# Fitting a minibinder to a Shewanella Hpt domain-containing protein

This site on a Shewanella Hpt domain-containing protein mixes hydrophobic side chains with acidic and polar groups across a largely helical surface. A binder must cover the greasy parts without stripping water from polar groups that it cannot pair. All structures and outcomes here are computed rather than measured, with each effect judged by comparing predicted interfaces.

Target sequence: MTSPQDATPGIDIDQALARVGGNRALLHAVLGTFHESYQGLNERLHRLAEADDWESLRVLCHTLKGSSANVGAMRLSHSAGEVESQIKKGYLPVPAVLLHECLAAWDELSPTVAKLLASTEQQETYCVTATELVLRLAKLLTLIDTDLAAADSEFLALRQAQVPEKFQSDFSLFIKQFDAFDMPGAKVSLNRMLGRTSDE

Starting 88-residue minibinder: SSDDEARIQRLLDALLEAVENLDKEGEEPVRKALVRFLAESKGKTVASGSIRRIISLLEEKASRQSNMVVVYRLKKKIKVLREVLASQ

Backbone model:
Amino acid sequence: MTSPQDATPGIDIDQALARVGGNRALLHAVLGTFHESYQGLNERLHRLAEADDWESLRVLCHTLKGSSANVGAMRLSHSAGEVESQIKKGYLPVPAVLLHECLAAWDELSPTVAKLLASTEQQETYCVTATELVLRLAKLLTLIDTDLAAADSEFLALRQAQVPEKFQSDFSLFIKQFDAFDMPGAKVSLNRMLGRTSDE
Amino acid sequence: SSDDEARIQRLLDALLEAVENLDKEGEEPVRKALVRFLAESKGKTVASGSIRRIISLLEEKASRQSNMVVVYRLKKKIKVLREVLASQ
């Protein structure tokens, strides 16, 4: 009856994942960037409102509205939009209740994002079957030669994967080689895992 | 001089393109050229100023951008530029 999965207060994680095309590693990089970009948000909101700096507050809320929606944080997006709207209409000072709702939305969202980022690194690992791994490594080998930005996205998706034991040594070496931009070495390690070492 | 500024901007454009494309082999000679300019007293002033100006522009773009994938990529470029400055 009780779900074993925790709710994600303040964020629609399925919507966020859809926006990055199902790429969980890219989603986590994007969430990390979002969290870093808005560290200290409540202090910034308080300071701007206390200083009656409504134009800076409007600009912040305009961007916050869009970036929050981009990561599936719709309560924060809506509340930032309400503050922006009041300022654009000239209803100043912004009503305290609207500012408090924006602060509360951030207070709900911030620990949720921090928890999602921590659990990816410490508790949940992406387990990959041998068949799935081989398909994804073959794709990555092609992308290294044709589209390095796509190769980086695919690499990020695989970087935290738990792989079958028979690939563990070569996979760990591949991760190190890709991180160091040793593309010749990375391609050798990929070919070994793909079973393509017979003099290609 | 304006020739030095044009050379630095071409090198910076090449570096940032290499970072965007994950092209480490293309990045390395450009990094070395920029670090050499930073080591010379005349080139250091011009290169450092150009790099700091670009970092400020990228930071401003990132602060106004709502697409968080774009922000992520801008911050990767900023990180590489800060590493070049720190290599002094």

Each variant is made from, and compared with, the working design, meaning the best design so far.

## Helix 4 and the loop before it

Binder Met68, on helix 4, lies against target Val30, Thr33, Phe34, Ser67, Asn70 and Val71 and hydrogen-bonds to Asn70 through the backbone. What is the likely effect of Met68Arg?

Prediction: Likely a loss in binding. The variant has no reliable modelled pose, perhaps because a charge suits this partly hydrophobic pocket poorly.

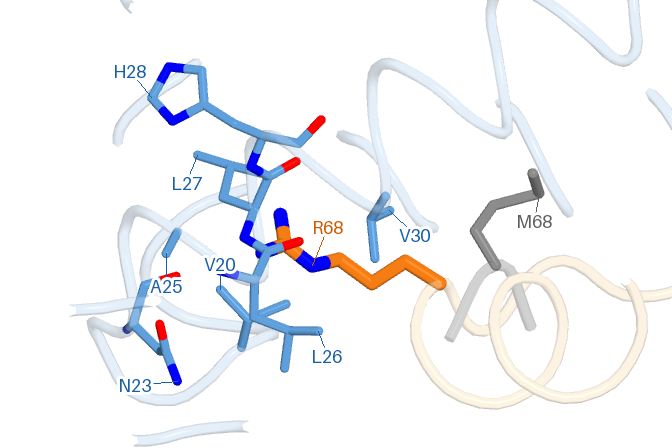
Met68Arg overlaid on the earlier pose near target Val20, Leu26 and Val30, with the old side chain gray, the new one orange and target residues blue. Throughout, dashed lines are the polar contacts of just the one model drawn; some don't hold up in repeat predictions, and the text doesn't count them.

Binder Lys75, also on helix 4, hydrogen-bonds to target Ser37. Should you expect Lys75Asp together with Met68Arg to boost binding?

Prediction: No, expect a decline. The pose is again uncertain, and since Met68Arg is unfavorable alone, the role of Asp75 is unknown.

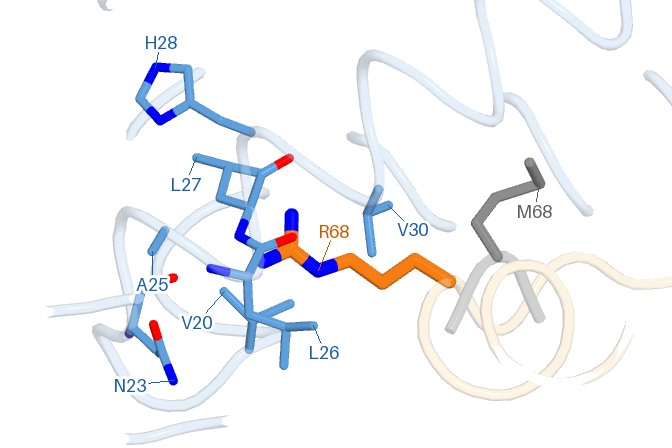
Met68Arg from the double variant, overlaid on the earlier pose near target Val20, Leu26 and Val30.

Binder Ser66, in the loop, touches target Gly66. Would Ser66Asp, paired with Met68Phe in the pocket, mature affinity?

Prediction: No, predicted affinity erodes sharply. With no dependable pose, contacts cannot explain the loss or assign it to either substitution.

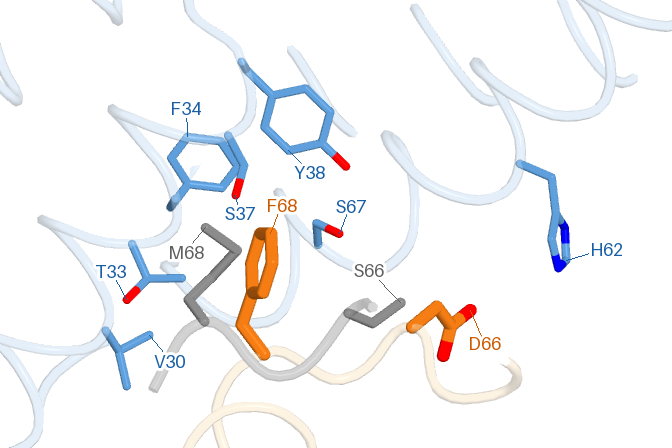
Ser66Asp and Met68Phe with target Thr33, Phe34, His62 and Ser67.

Would ordering Ser66Arg, at that same contact with target Gly66, give you a better binder?

Prediction: No, expect an equivalent one. Arg66 touches target His62, Thr63 and Gly66, while binder Met68 loses target Val30. The starting sequence remains the working design.

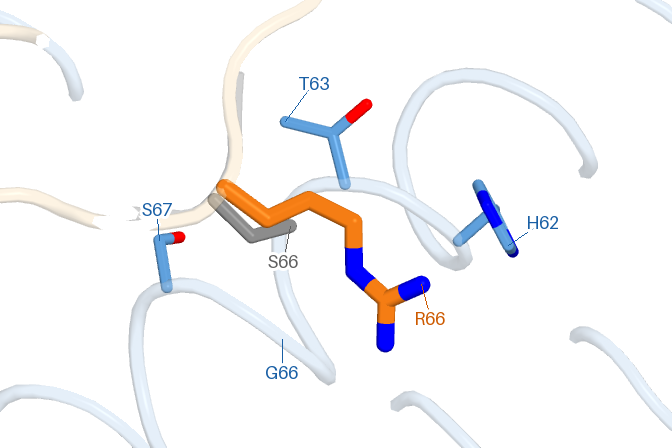
Ser66Arg with target His62, Thr63, Gly66 and Ser67.

## Helix 2 and its neighbors

Binder Leu38, on helix 2, makes no consistent contact with the target. Does Leu38Lys give the target a stronger partner?

Prediction: Yes, a far stronger predicted partner, and Lys38 is carried forward. It hydrogen-bonds to the backbone of target Ala180 and rests against Phe181. The pose shifts, bringing binder Arg31, Leu34 and Val35 onto target Leu148, Phe181 and Met183, respectively, while binder Met68 loses target Val30. Lysine's polar tip and long carbon stem probably help anchor helix 2 on this patch.

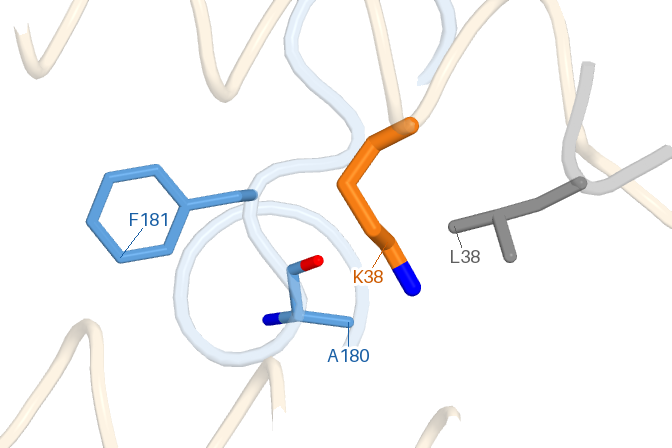
Leu38Lys with target Ala180 and Phe181, the old binder overlaid on the new pose.

Binder Lys76, on helix 4, forms a salt bridge with target Asp152. How does the Lys76Arg variant bind compared with the working design?

Prediction: It is expected to bind about as well, so Lys76 stays. Arginine keeps the bridge, hydrogen-bonds to the backbone of target Phe178 and touches Phe181. The shared positive charge may be what counts.

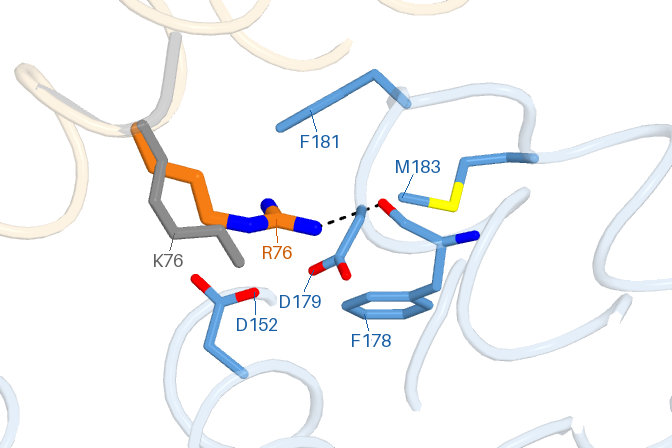
Lys76Arg with target Asp152, Phe178 and Phe181.

Binder Ala39, on helix 2, grazes target Pro184. What is the likely effect of Ala39Ser?

Prediction: Likely no real change, and Ala39 stays. Serine also only brushes that proline, apparently finding no partner for its hydroxyl.

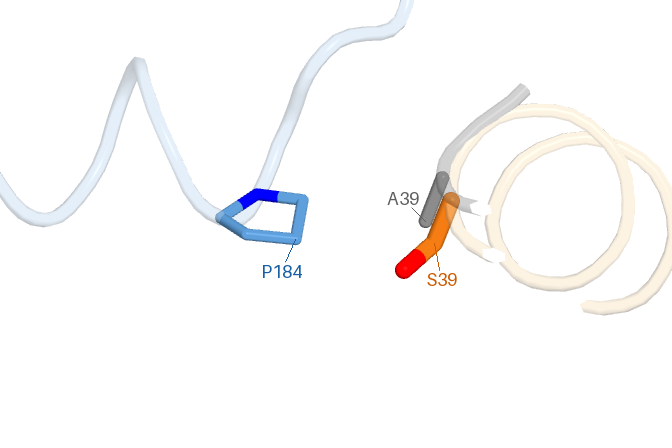
Ala39Ser beside target Pro184.

Binder Lys44 sits in a loop with no lasting target contact. Should you expect Lys44Met to boost binding?

Prediction: No, expect little change, so Lys44 stays. Methionine makes no steady contact either, probably because the position is too remote.

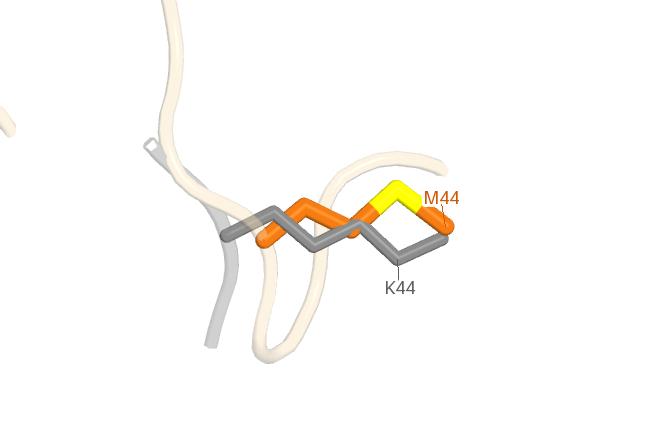
Lys44Met, with no target residue close enough to draw.

Binder Arg31, on helix 2, hydrogen-bonds to the backbone of target Ile144 and lies against Leu148. Would Arg31Tyr count as an affinity-maturing change?

Prediction: Yes, it matures predicted affinity and joins the working design. Tyrosine keeps both contacts and adds target Phe181 and Met183, suggesting that its ring suits this hydrophobic patch better than a charged group does.

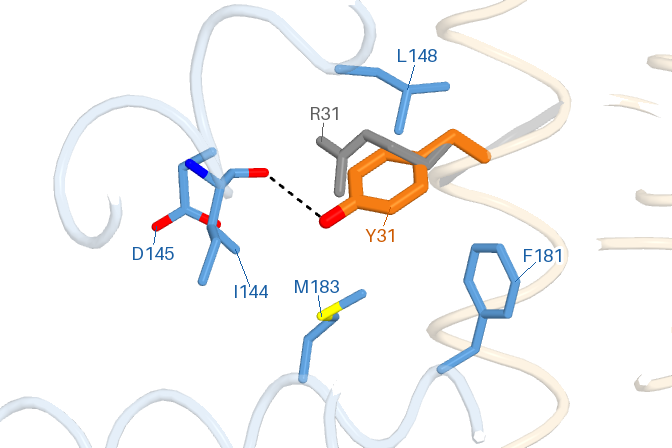
Arg31Tyr with target Ile144, Leu148, Phe181 and Met183.

## Across the two-helix face

Binder Arg73, on helix 4, rests against target Ala149 and Asp152. Would ordering Arg73Glu give you a better binder?

Prediction: No, expect a worse one, so Arg73 stays. Glutamate puts a negative charge near target Asp152, and repulsion is the likely cost.

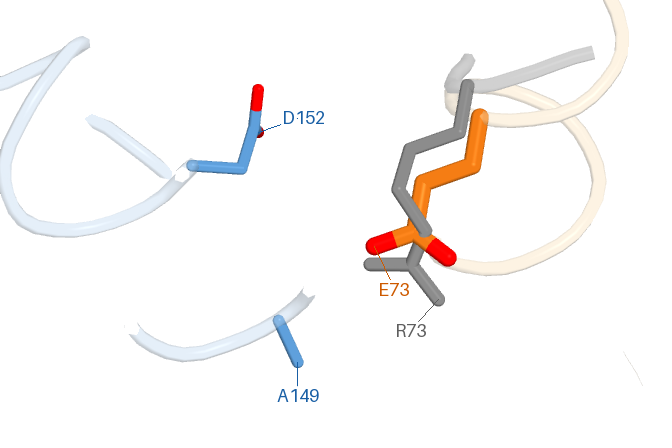
Arg73Glu with target Ala149 and Asp152.

Binder Met68 now contacts target Thr33, Phe34, Ser67, Asn70 and Val71. Does Met68Phe alone give the target a stronger partner?

Prediction: No, the modelled partner is about equivalent, and Met68 stays. Phenylalanine trades packing against target Asn70 and Val71 for Ser37 and Tyr38, keeping the backbone hydrogen bond. The pocket seems to accept either large nonpolar residue. This casts suspicion on Ser66Asp in the earlier pair, although the working design has since changed.

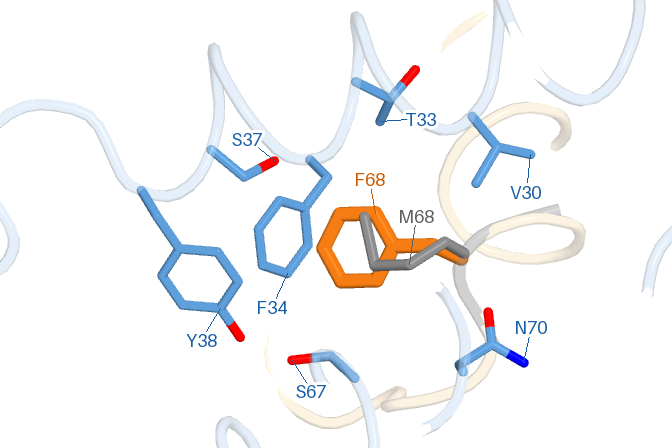
Met68Phe with target Thr33, Phe34, Ser37, Tyr38, Ser67 and Asn70.

Binder Ala39 still only skims target Pro184. How does the Ala39Met variant bind compared with the working design?

Prediction: Computed binding is much the same, so Ala39 stays. Methionine contacts the proline more fully, while binder Tyr31 gains target Ala149 and loses Met183. Extra packing here seems worth little.

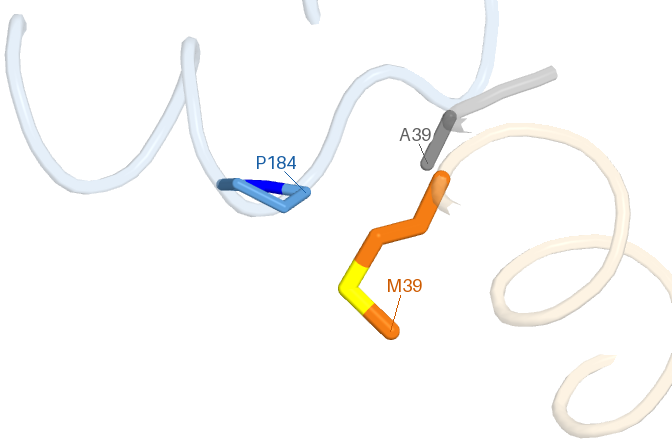
Ala39Met beside target Pro184.

Binder Tyr31 contacts target Ile144, Leu148, Phe181 and Met183, and binder Lys77, on helix 4, touches that same Phe181. What is the likely effect of Tyr31Ala with Lys77Phe?

Prediction: Likely a gain in binding, and both are carried forward. Ala31 retains only target Leu148, while Phe77 lies against target Phe181. Binder Glu28 gains a hydrogen bond to the backbone of target Ala149, and binder Val35 reaches target Leu148 and Phe181. Binder Val69 and Arg73 lose their packing against target Leu26 and Asp152, respectively. A smaller residue may let helix 2 settle while the new ring supplies aromatic contact, but neither substitution can be credited alone.

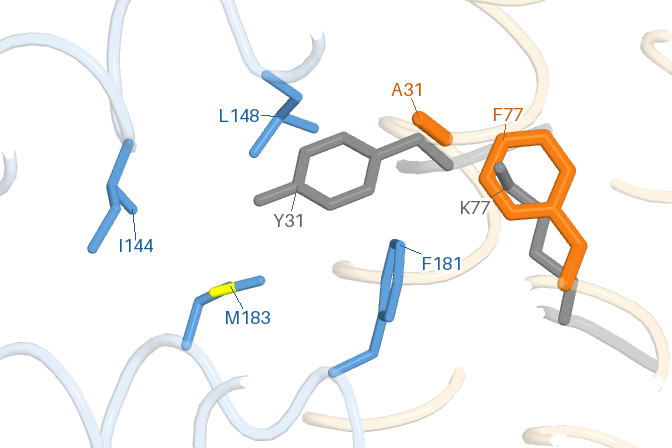
Tyr31Ala and Lys77Phe with target Ile144, Leu148, Phe181 and Met183.

Binder Glu28, on helix 2, sits near the like charge of target Asp147, touches Leu148 and hydrogen-bonds to the backbone of Leu148 and Ala149. Should you expect Glu28His to boost binding?

Prediction: No, expect a decline, so Glu28 stays. Histidine scarcely reaches target Asp147 and Leu148. Binder Val35 loses target Leu148 and binder Lys76 loses target Phe181, although binder Arg73 gains hydrogen bonds to target Ala149 and Ser153. Glutamate's bonds to the backbone probably outweigh the nearby repulsion.

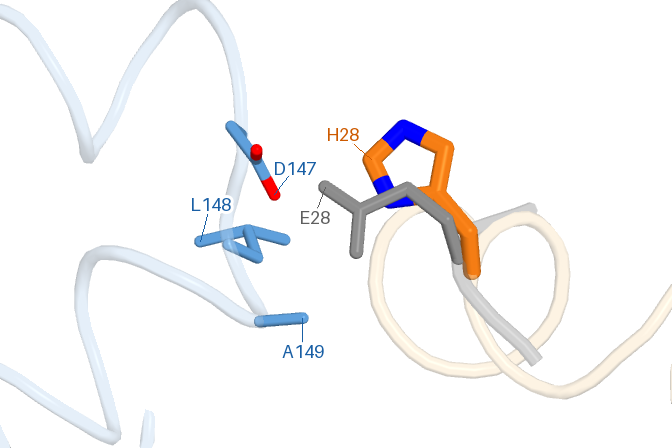
Glu28His with target Asp147, Leu148 and Ala149.

Binder Lys32, on helix 2, makes only glancing contact with target Leu148. Would Lys32Ile mature affinity?

Prediction: No, predicted affinity stays about flat, and Lys32 remains. Isoleucine hardly touches that leucine either, so its hydrophobic surface probably goes unused.

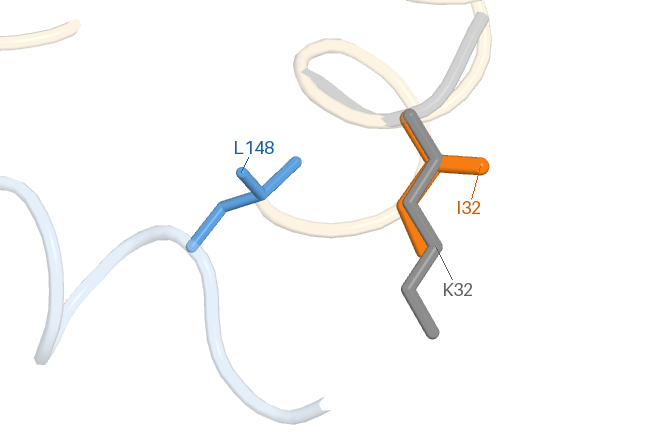
Lys32Ile beside target Leu148.

Binder Met68 occupies its pocket by target Phe34, while binder Lys75 forms a salt bridge with target Glu36 and a hydrogen bond to Ser37. Would ordering Met68Leu with Lys75His give you a better binder?

Prediction: No, expect a far worse one, and neither is kept. Leu68 contacts target Val20, Val30 and Asn70, while His75 touches target Thr33 and makes neither polar link. Binder Val69 loses target Val30, and binder Val71 and Tyr72 lose target Thr33. Helix 4 appears less well seated, though either substitution or both could be responsible.

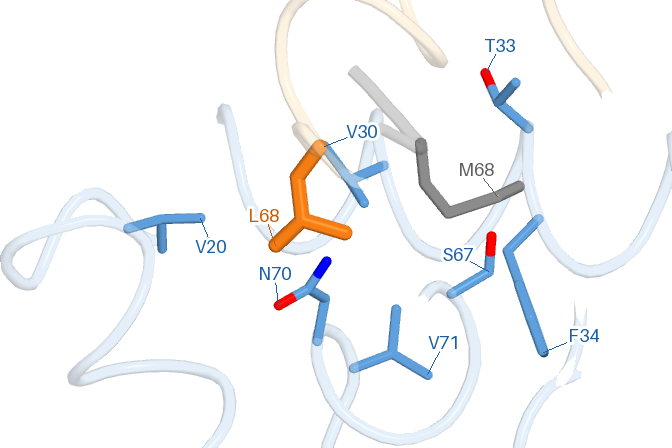
Met68Leu with target Val20, Val30, Thr33, Phe34 and Asn70.

## The whole interface

The best design carries Arg31Ala, Leu38Lys and Lys77Phe. It is predicted to bind far better than the start, with a confidently modelled interface.

Final sequence: SSDDEARIQRLLDALLEAVENLDKEGEEPVAKALVRFKAESKGKTVASGSIRRIISLLEEKASRQSNMVVVYRLKKFIKVLREVLASQ

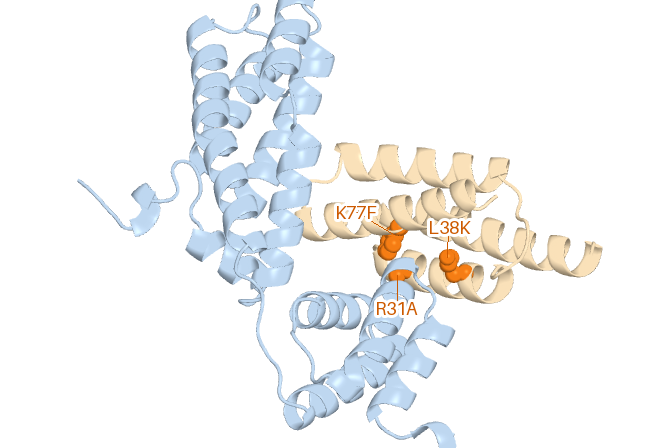
The final complex, with the target pale blue, the binder pale orange and side chains that differ from the start as orange spheres.

The predictions favor a binder that engages the target with two helices. On binder helix 4, they favor methionine or phenylalanine at 68 by target Phe34, and a positive charge at 76 facing target Asp152. Binder Lys75 pairs with target Glu36, and binder Tyr72, never varied, spans target Thr33 and Asp152.

On helix 2, they favor binder Lys38 and Glu28 for hydrogen bonds to the target backbone. Nonpolar binder residues cover target Leu148, Phe181 and Met183, namely Leu34, Val35 and the combination of a small Ala31 with an aromatic Phe77 on helix 4.

The substitutions tried at binder positions 32, 39 and 44 offer no predicted gain. The predictions disfavor arginine at 68, glutamate at 73, histidine at 28, and the pairs Ser66Asp with Met68Phe and Met68Leu with Lys75His.